# Side-chain changes in a minibinder designed against a sigma-70 factor

The target was a sigma-70 family RNA polymerase sigma factor from the Terrabacteria group, possibly a single domain of it.

Target sequence: MNDAEYAQVVVMFEELASLPGGDARCERLRTQLIESCLPLTRHIALRYRGRGQAHEDLVQAASVGLVSAVNRFDLAKGKDFLAFAIPTMMGEVRKHFRDRGWD

Starting minibinder: GLTLPREKTVPKSLSEEERDDIASEFILDALIDFIELAFDKIGDGFEAPKEKKDGDNVTLRVKPNVPKDGDPDDPNTPTLTGEFHVILN

The predicted pose of the binder on its target:
Amino acid sequence: MNDAEYAQVVVMFEELASLPGGDARCERLRTQLIESCLPLTRHIALRYRGRGQAHEDLVQAASVGLVSAVNRFDLAKGKDFLAFAIPTMMGEVRKHFRDRGWD
Amino acid sequence: GLTLPREKTVPKSLSEEERDDIASEFILDALIDFIELAFDKIGDGFEAPKEKKDGDNVTLRVKPNVPKDGDPDDPNTPTLTGEFHVILN
């Protein structure tokens, strides 16, 4: 994600923050944010390849984290969405491995 | 804490868009590597990394989440520091 692409992500979070809770436009913006960051989910999934889990399952786990990050990120508190989102996404991938292990 | 110095030289002969793409991917991968190390050293309970930029230097810092009755600024709280550079050549 280059600087121009990230600037668009920031603009979308600014728009989201300007809307009242429950506004239908919020869900459209969240969907757009998630779609813009799907390459990130694939990038993270590739970092965990070859450890006994299917790539598609890893992308799904990273996507759970991405959705959580988009829903929880507070632009006023943090300056960098990626610094917030990546640990959240990787946390979900790591949880996926724990859940699919022998317990 | 622990420091992970990393450096990437980006040729000036490339277009601005190509240079931005290379730098962005390097920073993304450096952040991912740093977070993997944070999970390995601290476990799951750490705050989102804080980023500080100083020219070409980017410093990442992460510390464990502190219990409610703990001191978040206690010097005995372990921290992890990562540093990396993007150099225009």

All structures and outcomes here were computed, with each change judged from a predicted interface and nothing measured.

## 1. D29N+P49D

D29N+P49D came out far behind the starting design in the prediction. Asp29, on the binder's first helix, had formed a hydrogen bond with target His43 and a salt bridge with target Arg47. Asparagine can still hydrogen-bond but lacks the charge for a salt bridge. The binder's Pro49, in a loop, had lightly brushed target Ala83 and Pro87, and aspartate put a charge beside those nonpolar residues. The candidate could not be placed reliably on the target, and either change may have been responsible.

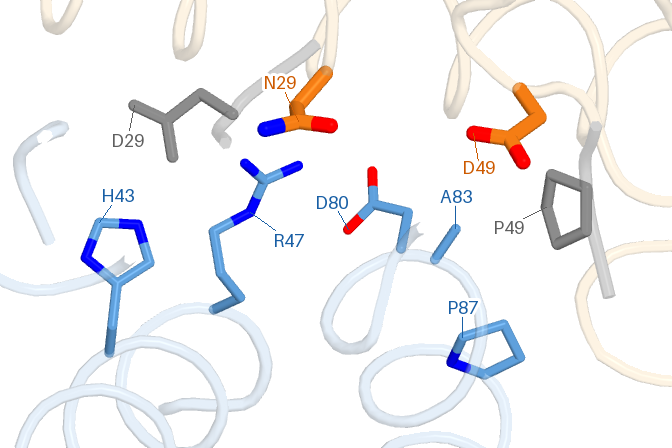
D29N+P49D laid onto the earlier design's pose near target His43, Arg47, Ala83 and Pro87, with old side chains gray, new ones orange and target residues blue. Only one of the repeated predictions is pictured each time, with dashes for its possible hydrogen bonds; the text counts only contacts that most of the models share.

## 2. E25M+L28P

The calculation strongly disfavored E25M+L28P. Both positions lay in the binder's first helix, where Glu25 had no consistent partner but Leu28 rested against target Leu40, His43 and Ile86. Proline offers less nonpolar reach and lacks the backbone NH that a helix needs. That made L28P the likelier cause, although no dependable pose emerged to confirm it.

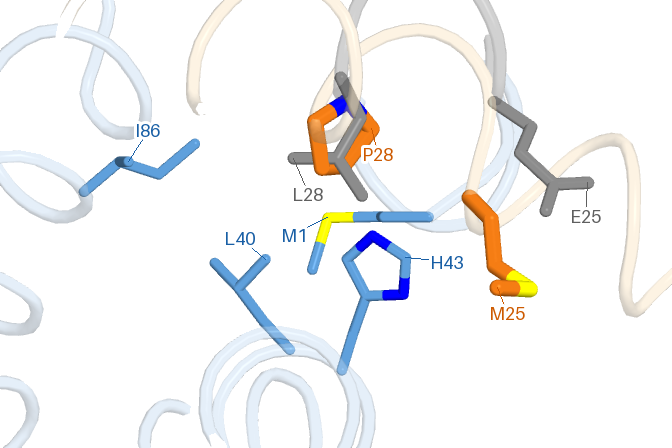
E25M+L28P with target Met1, Leu40, His43 and Ile86.

## 3. L31M+K41E

L31M+K41E was a better predicted binder than the starting design. Leu31, on the first helix, had leaned on target Ile86. Methionine kept that contact and also reached target Leu82 and Ala83, suggesting that its longer, flexible side chain fitted this nonpolar patch more fully. Binder position 41 had no lasting contact as either lysine or glutamate, though its charge reversal could have contributed indirectly. Both changes were carried forward, and this candidate became the working design.

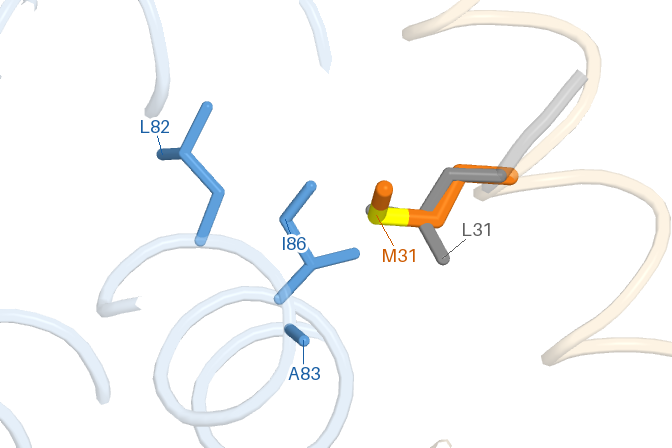
L31M with target Leu82, Ala83 and Ile86.

## 4. L28K+I32E+D40T

Predicted binding was greatly reduced by L28K+I32E+D40T. Two nonpolar residues of the first helix became charged: Leu28, beside target Leu40, His43 and Ile86, and Ile32, which had lain against target Arg47 and Met90. Burying a charge is costly because it must shed its surrounding water. Threonine also could not replace the salt bridge that the binder's Asp40 made with target Arg94 in the working design. The binding arrangement became uncertain, with all three changes plausible causes.

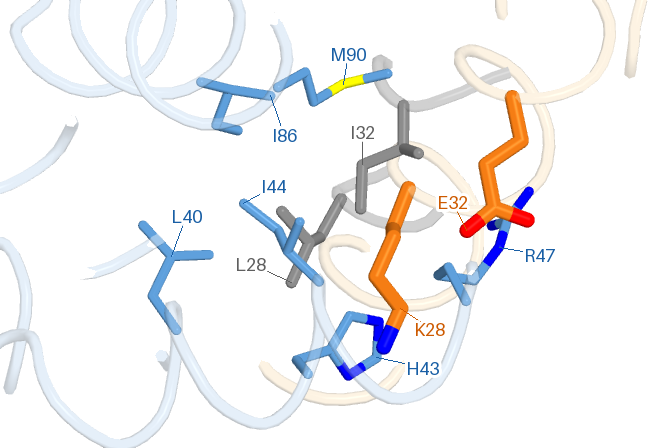
L28K and I32E laid onto the earlier design's pose, with target Leu40, His43, Arg47, Ile86 and Met90.

## 5. D20Y+L28Y+D40W

D20Y+L28Y+D40W fell far behind the working design in the calculation, and no reliable pose was found. The binder's Asp20 had sat against target Asp3 and hydrogen-bonded to its backbone, despite their like charges. Tyrosine removed that repulsion but probably disturbed the close fit. A second tyrosine added bulk at the nonpolar contact of Leu28, while tryptophan at binder position 40 could not form the salt bridge to target Arg94.

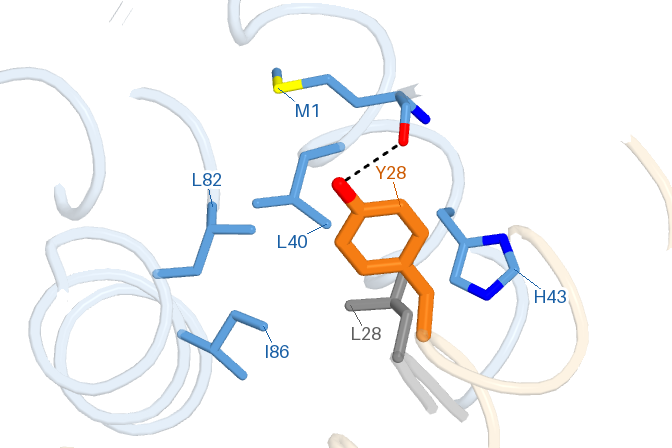
L28Y with target Met1, Leu40, His43, Leu82 and Ile86.

## 6. D20K+A48P+T59V

D20K+A48P+T59V was a poorer predicted binder than the working design. On charge alone, lysine should have suited target Asp3, yet the binder's Lys20 made no persistent contact and the backbone hydrogen bond disappeared. In the binder's loop, Ala48 had grazed target Ala83 and Phe84, whereas proline settled against Phe84. Position 59, on a binder strand, stayed clear of the target. The lost hydrogen bond may have outweighed the firmer loop contact.

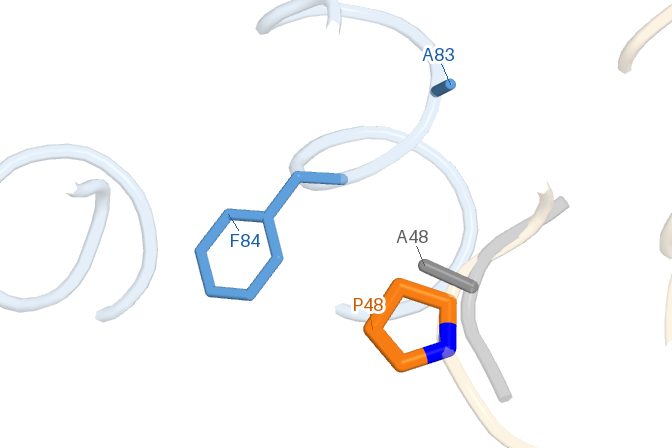
A48P with target Ala83 and Phe84.

## 7. M31L+E51V+D56E

Predicted binding declined with M31L+E51V+D56E. Leucine restored at binder position 31 touched target Leu82 and Ile86 but missed Ala83. On the binder's second strand, Glu51 had carried its negative charge close to target Asp80, and valine replaced this with a neutral contact. Loop position 56 had no regular partner before or after. The result agreed with a preference for Met31, but the other two changes kept this from being a clean reversal.

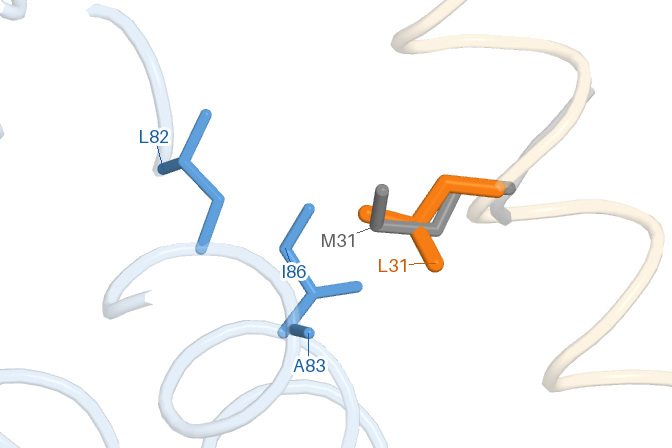
M31L with target Leu82, Ala83 and Ile86.

## 8. D20K+D33E

The calculation disfavored D20K+D33E. The binder's Lys20 only skimmed target Asp3, again without the backbone hydrogen bond. Asp33, on the first helix, had formed a salt bridge with target Arg47, but glutamate, one carbon longer, hardly met that arginine. The binder's Asp29 lost its bridge to Arg47 as well. New contacts from binder Ile32 to target Ile86 and binder Phe39 to target Pro87 apparently did not compensate. Keeping a charge had not kept its pairing.

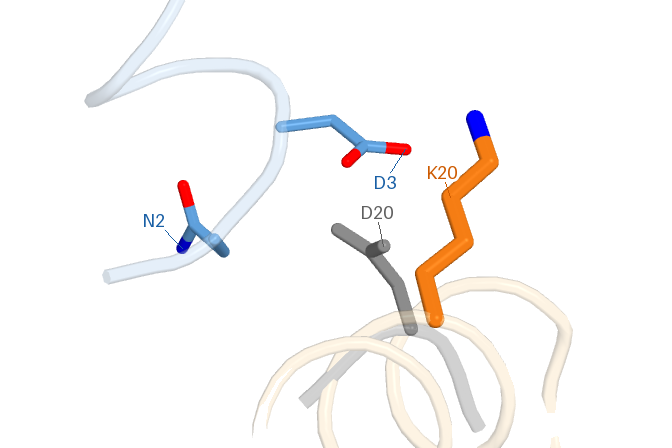
D20K with target Asn2 and Asp3.

## 9. D20S+S24L

D20S+S24L came out behind in the prediction. Serine at binder position 20 still touched target Asp3, with neither the repulsion nor the hydrogen bond. One helical turn along, Ser24 had made only faint contact with target Met1, Asn2 and Asp3, while leucine pressed against Asn2, Asp3 and Tyr6. The binder's Asp21 picked up a hydrogen bond to the backbone of target Asp3, and its Ile32 reached target Ile86. These mostly added contacts did not explain the decline.

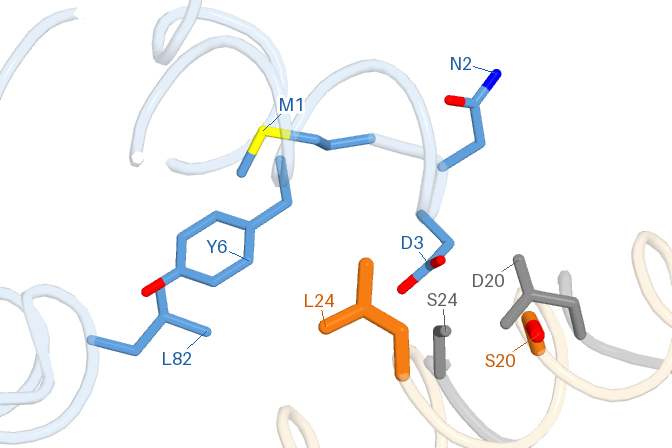
D20S+S24L with target Met1, Asn2, Asp3, Tyr6 and Leu82.

## 10. F39K+A48K+E51N

F39K+A48K+E51N was predicted to be very harmful, and the model settled on no trustworthy pose. Phe39, late in the binder's first helix, had covered target Met90, Gly91 and Arg94. Lysine removed the broad ring and would have brought a positive charge toward that arginine. Another lysine replaced the binder's small Ala48 beside target Ala83 and Phe84, while E51N neutralized the charge near target Asp80. Losing the ring was a plausible cause, but it was not tested alone.

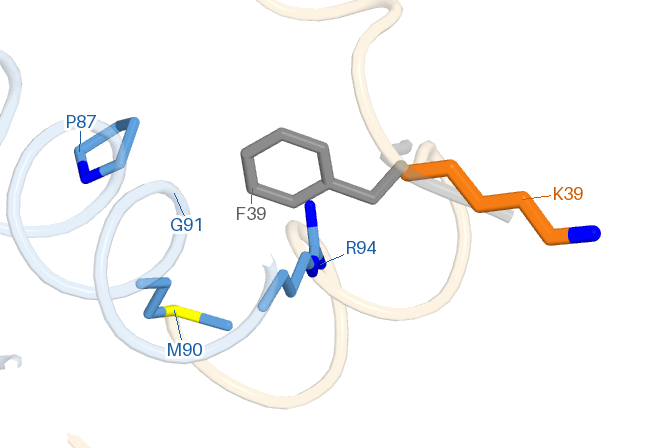
F39K with target Pro87, Met90, Gly91 and Arg94.

## 11. L28P+D33F+F39L

A much poorer predicted binder resulted from L28P+D33F+F39L. Proline again interrupted the binder's helix at its contact with target Leu40, His43 and Ile86. Phenylalanine at position 33 could not form the salt bridge to target Arg47, and leucine at 39 offered less surface to target Met90, Gly91 and Arg94. With the pose unresolved and three contact sites altered, the candidate said little about whether Leu39 alone would be tolerated.

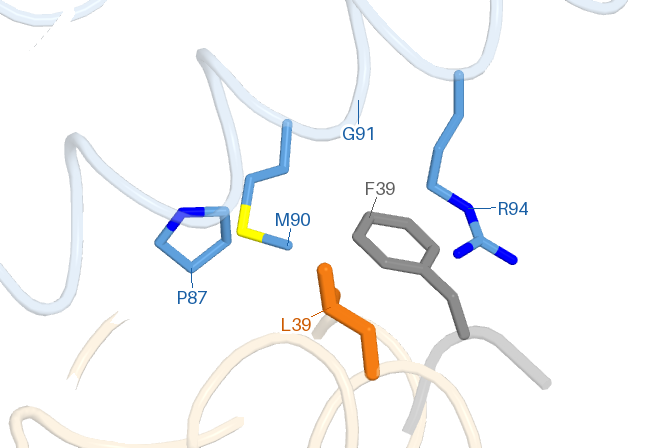
F39L with target Pro87, Met90, Gly91 and Arg94.

## 12. E25K+D33S

E25K+D33S reduced predicted binding. The binder's Glu25 had a marginal contact with target His43 in the working design, which lysine lost. Serine at binder position 33 still reached target Arg47, but through a hydrogen bond in place of the salt bridge. Both changes made the helix less negative near that arginine, which may have weakened the attraction.

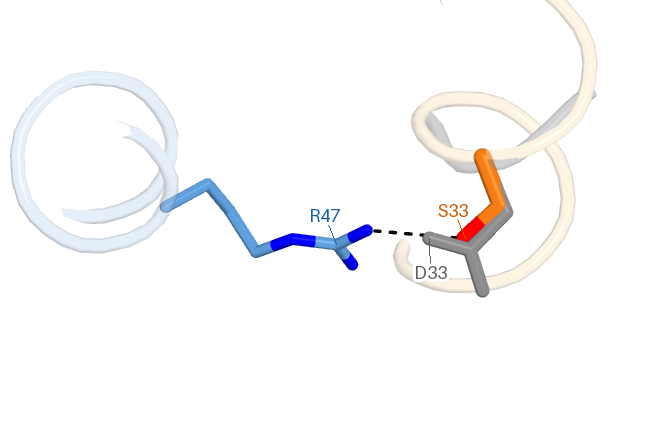
D33S with target Arg47.

## 13. D21T+L28Y

D21T+L28Y finished behind the working design in the prediction. Threonine lost the hydrogen bond from the binder's Asp21 to target Asn2. Tyr28 gave up leucine's contacts with target Leu40, His43 and Ile86, lying instead against target Met1 and Leu82 and hydrogen-bonding to the Met1 backbone. Tyrosine could therefore be accommodated, but its ring seemed a poor match for the site that leucine had filled.

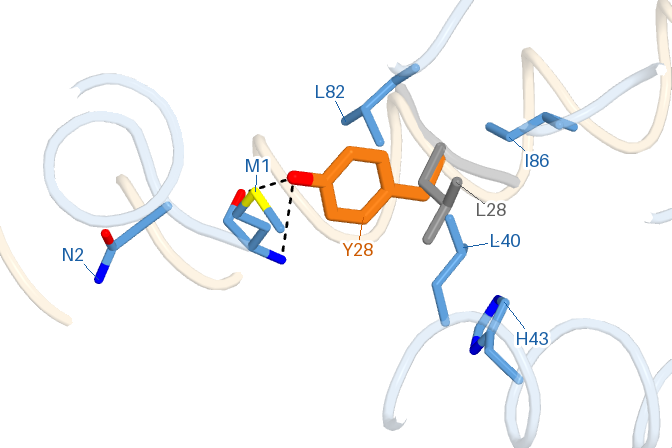
L28Y with target Met1, Asn2, Leu40, His43, Leu82 and Ile86.

## 14. D20E+D40Y+E51D

The calculation came down heavily against D20E+D40Y+E51D. Glutamate preserved the charge at binder position 20 but lost contact with target Asp3, including the backbone hydrogen bond. Tyrosine at binder position 40 gave up the salt bridge to target Arg94 and found no replacement. The shorter Asp51 of the binder scarcely reached target Asp80. Losing polar links at widely separated points on the helix could account for much of the drop.

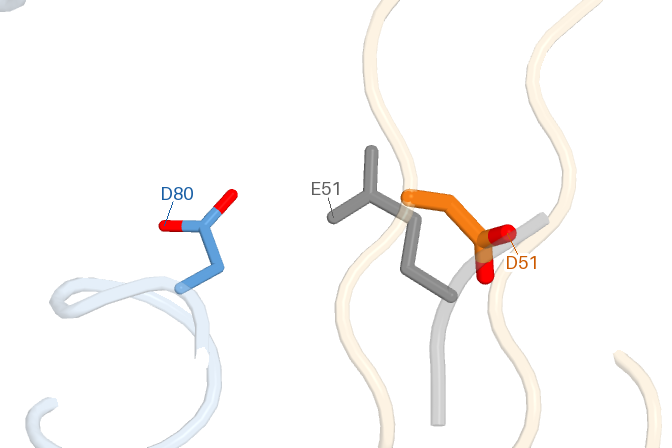
E51D with target Asp80.

## 15. E18A+D56Y+H85N

E18A+D56Y+H85N improved predicted binding. Binder positions 18, in the first helix, and 85, on the fourth strand, had no sustained target contact before or after. In a binder loop, Asp56 had also been without a partner, and tyrosine just brushed target Asp3. So faint a contact did not explain the gain. Removing two negative charges may have eased the approach to target Asp3, or the changes may have acted through the binder's own fold. All three were carried into the new working design.

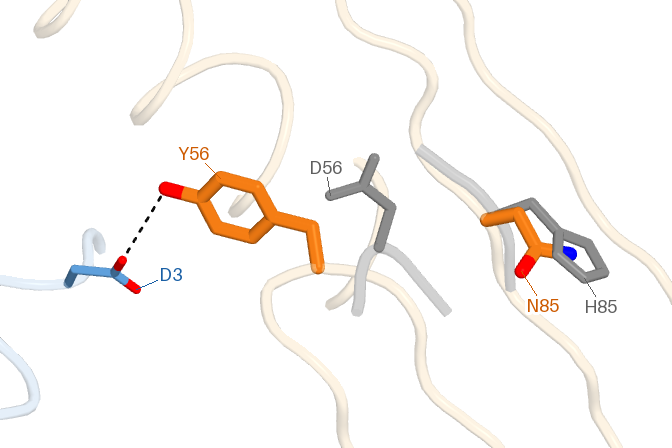
D56Y and H85N with target Asp3, the old binder laid onto the new pose.

## 16. S24L+E36W

S24L+E36W was strongly disfavored by the calculation relative to the new working design. Glu36, on the binder's first helix, had touched target Tyr48 and Met90, with a hydrogen bond to Tyr48 and a salt bridge to target Arg94. Tryptophan lay against all three but made neither polar link. The binder's Leu24 rested on target Met1 and Asn2, which serine had only grazed.

Elsewhere, binder Asp20 lost its backbone hydrogen bond and binder Met31 left target Leu82. Binder Ile32, Phe39 and Asp44 gained contacts with target Ile44, Gly91 and Arg94, respectively. The added bulk seemed to have shifted the interface at the expense of specific pairings.

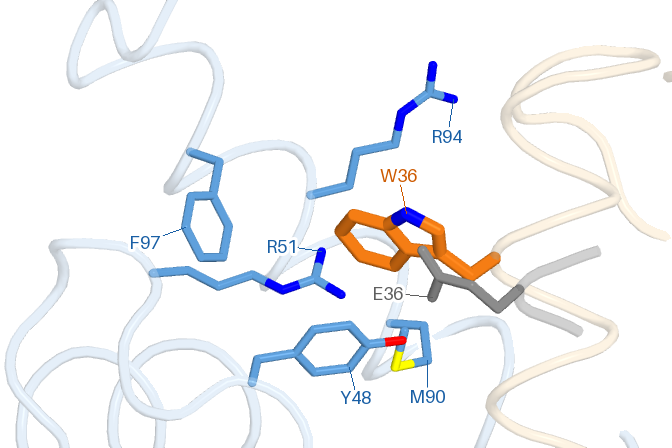
E36W with target Tyr48, Arg51, Met90, Arg94 and Phe97.

## 17. A48K+E51D

Predicted binding dropped sharply with A48K+E51D. In the working design, the binder's Ala48 nestled against target Phe84, and its Glu51 touched target Asp80 despite their like charges. Neither replacement held a contact. Binder Glu36 gained a salt bridge to target Arg51 and binder Phe39 reached target Gly91, but these apparently could not make up for releasing the loop and strand.

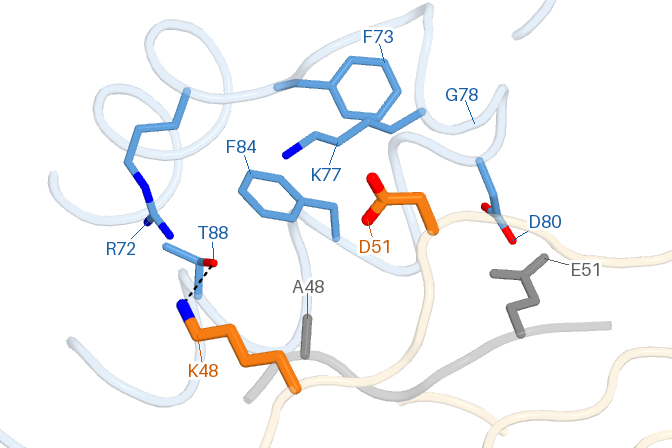
A48K+E51D with target residues including Asp80 and Phe84, the old binder laid onto the new pose.

## 18. E51N+K53H

E51N+K53H was predicted to be harmful. Asparagine at binder position 51 stayed against target Asp80 and exchanged the like-charge pairing for a hydrogen bond. Position 53, on the same binder strand, had no stable contact as lysine or histidine. The local chemistry looked more favorable, so the contacts left this outcome unexplained.

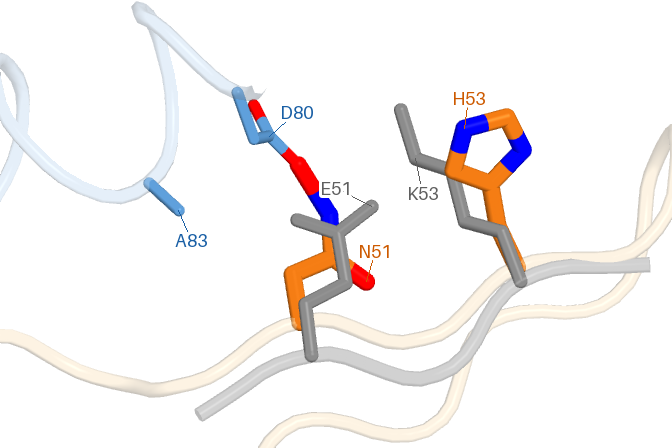
E51N+K53H with target Asp80 and Ala83.

## The final design

The best design overall was candidate 15, which carried E18A+L31M+K41E+D56Y+H85N. It came out far ahead of the start in the prediction, with a confidently modelled interface.

Final sequence: GLTLPREKTVPKSLSEEARDDIASEFILDAMIDFIELAFDEIGDGFEAPKEKKDGYNVTLRVKPNVPKDGDPDDPNTPTLTGEFNVILN

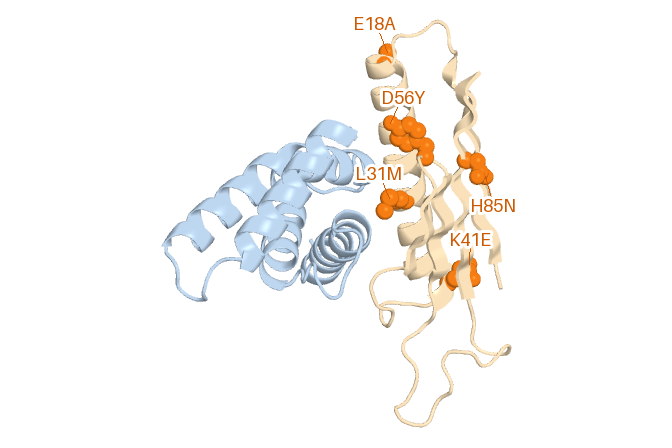
The whole final complex, with the target pale blue, the binder pale orange and side chains that differ from the start shown as orange spheres.

## What this target wants from a binder

The predictions favored an intact helix with a nonpolar face, although changes always came in groups and single-position preferences remain inferences. On that face, binder Leu28 met target Leu40 and His43, while Met31 spanned target Leu82, Ala83 and Ile86. Binder Ile32, Ile35 and the aromatic Phe39 gathered around target Met90. Beyond the helix, the binder's compact Ala48 and Pro49 rested on target Phe84 and Pro87.

Acidic side chains bordered this face in the favored designs. Binder Asp29 and Asp33 paired with target Arg47, Glu36 and Asp40 with target Arg94, and Asp44 with target Arg98. Hydrogen bonds joined binder Asp29 to target His43, Glu36 to target Tyr48, Asp21 to target Asn2, and Asp20 to the backbone of target Asp3.

The calculations argued against proline or charge in the helix's nonpolar face, large aromatic replacements for Leu28 or the acidic residues, and lysine at binder position 48. They also gave no support for removing the apparent charge clashes at binder Asp20 and Glu51. Every candidate that altered either fell behind in the prediction, even when it kept the charge and changed the side-chain length.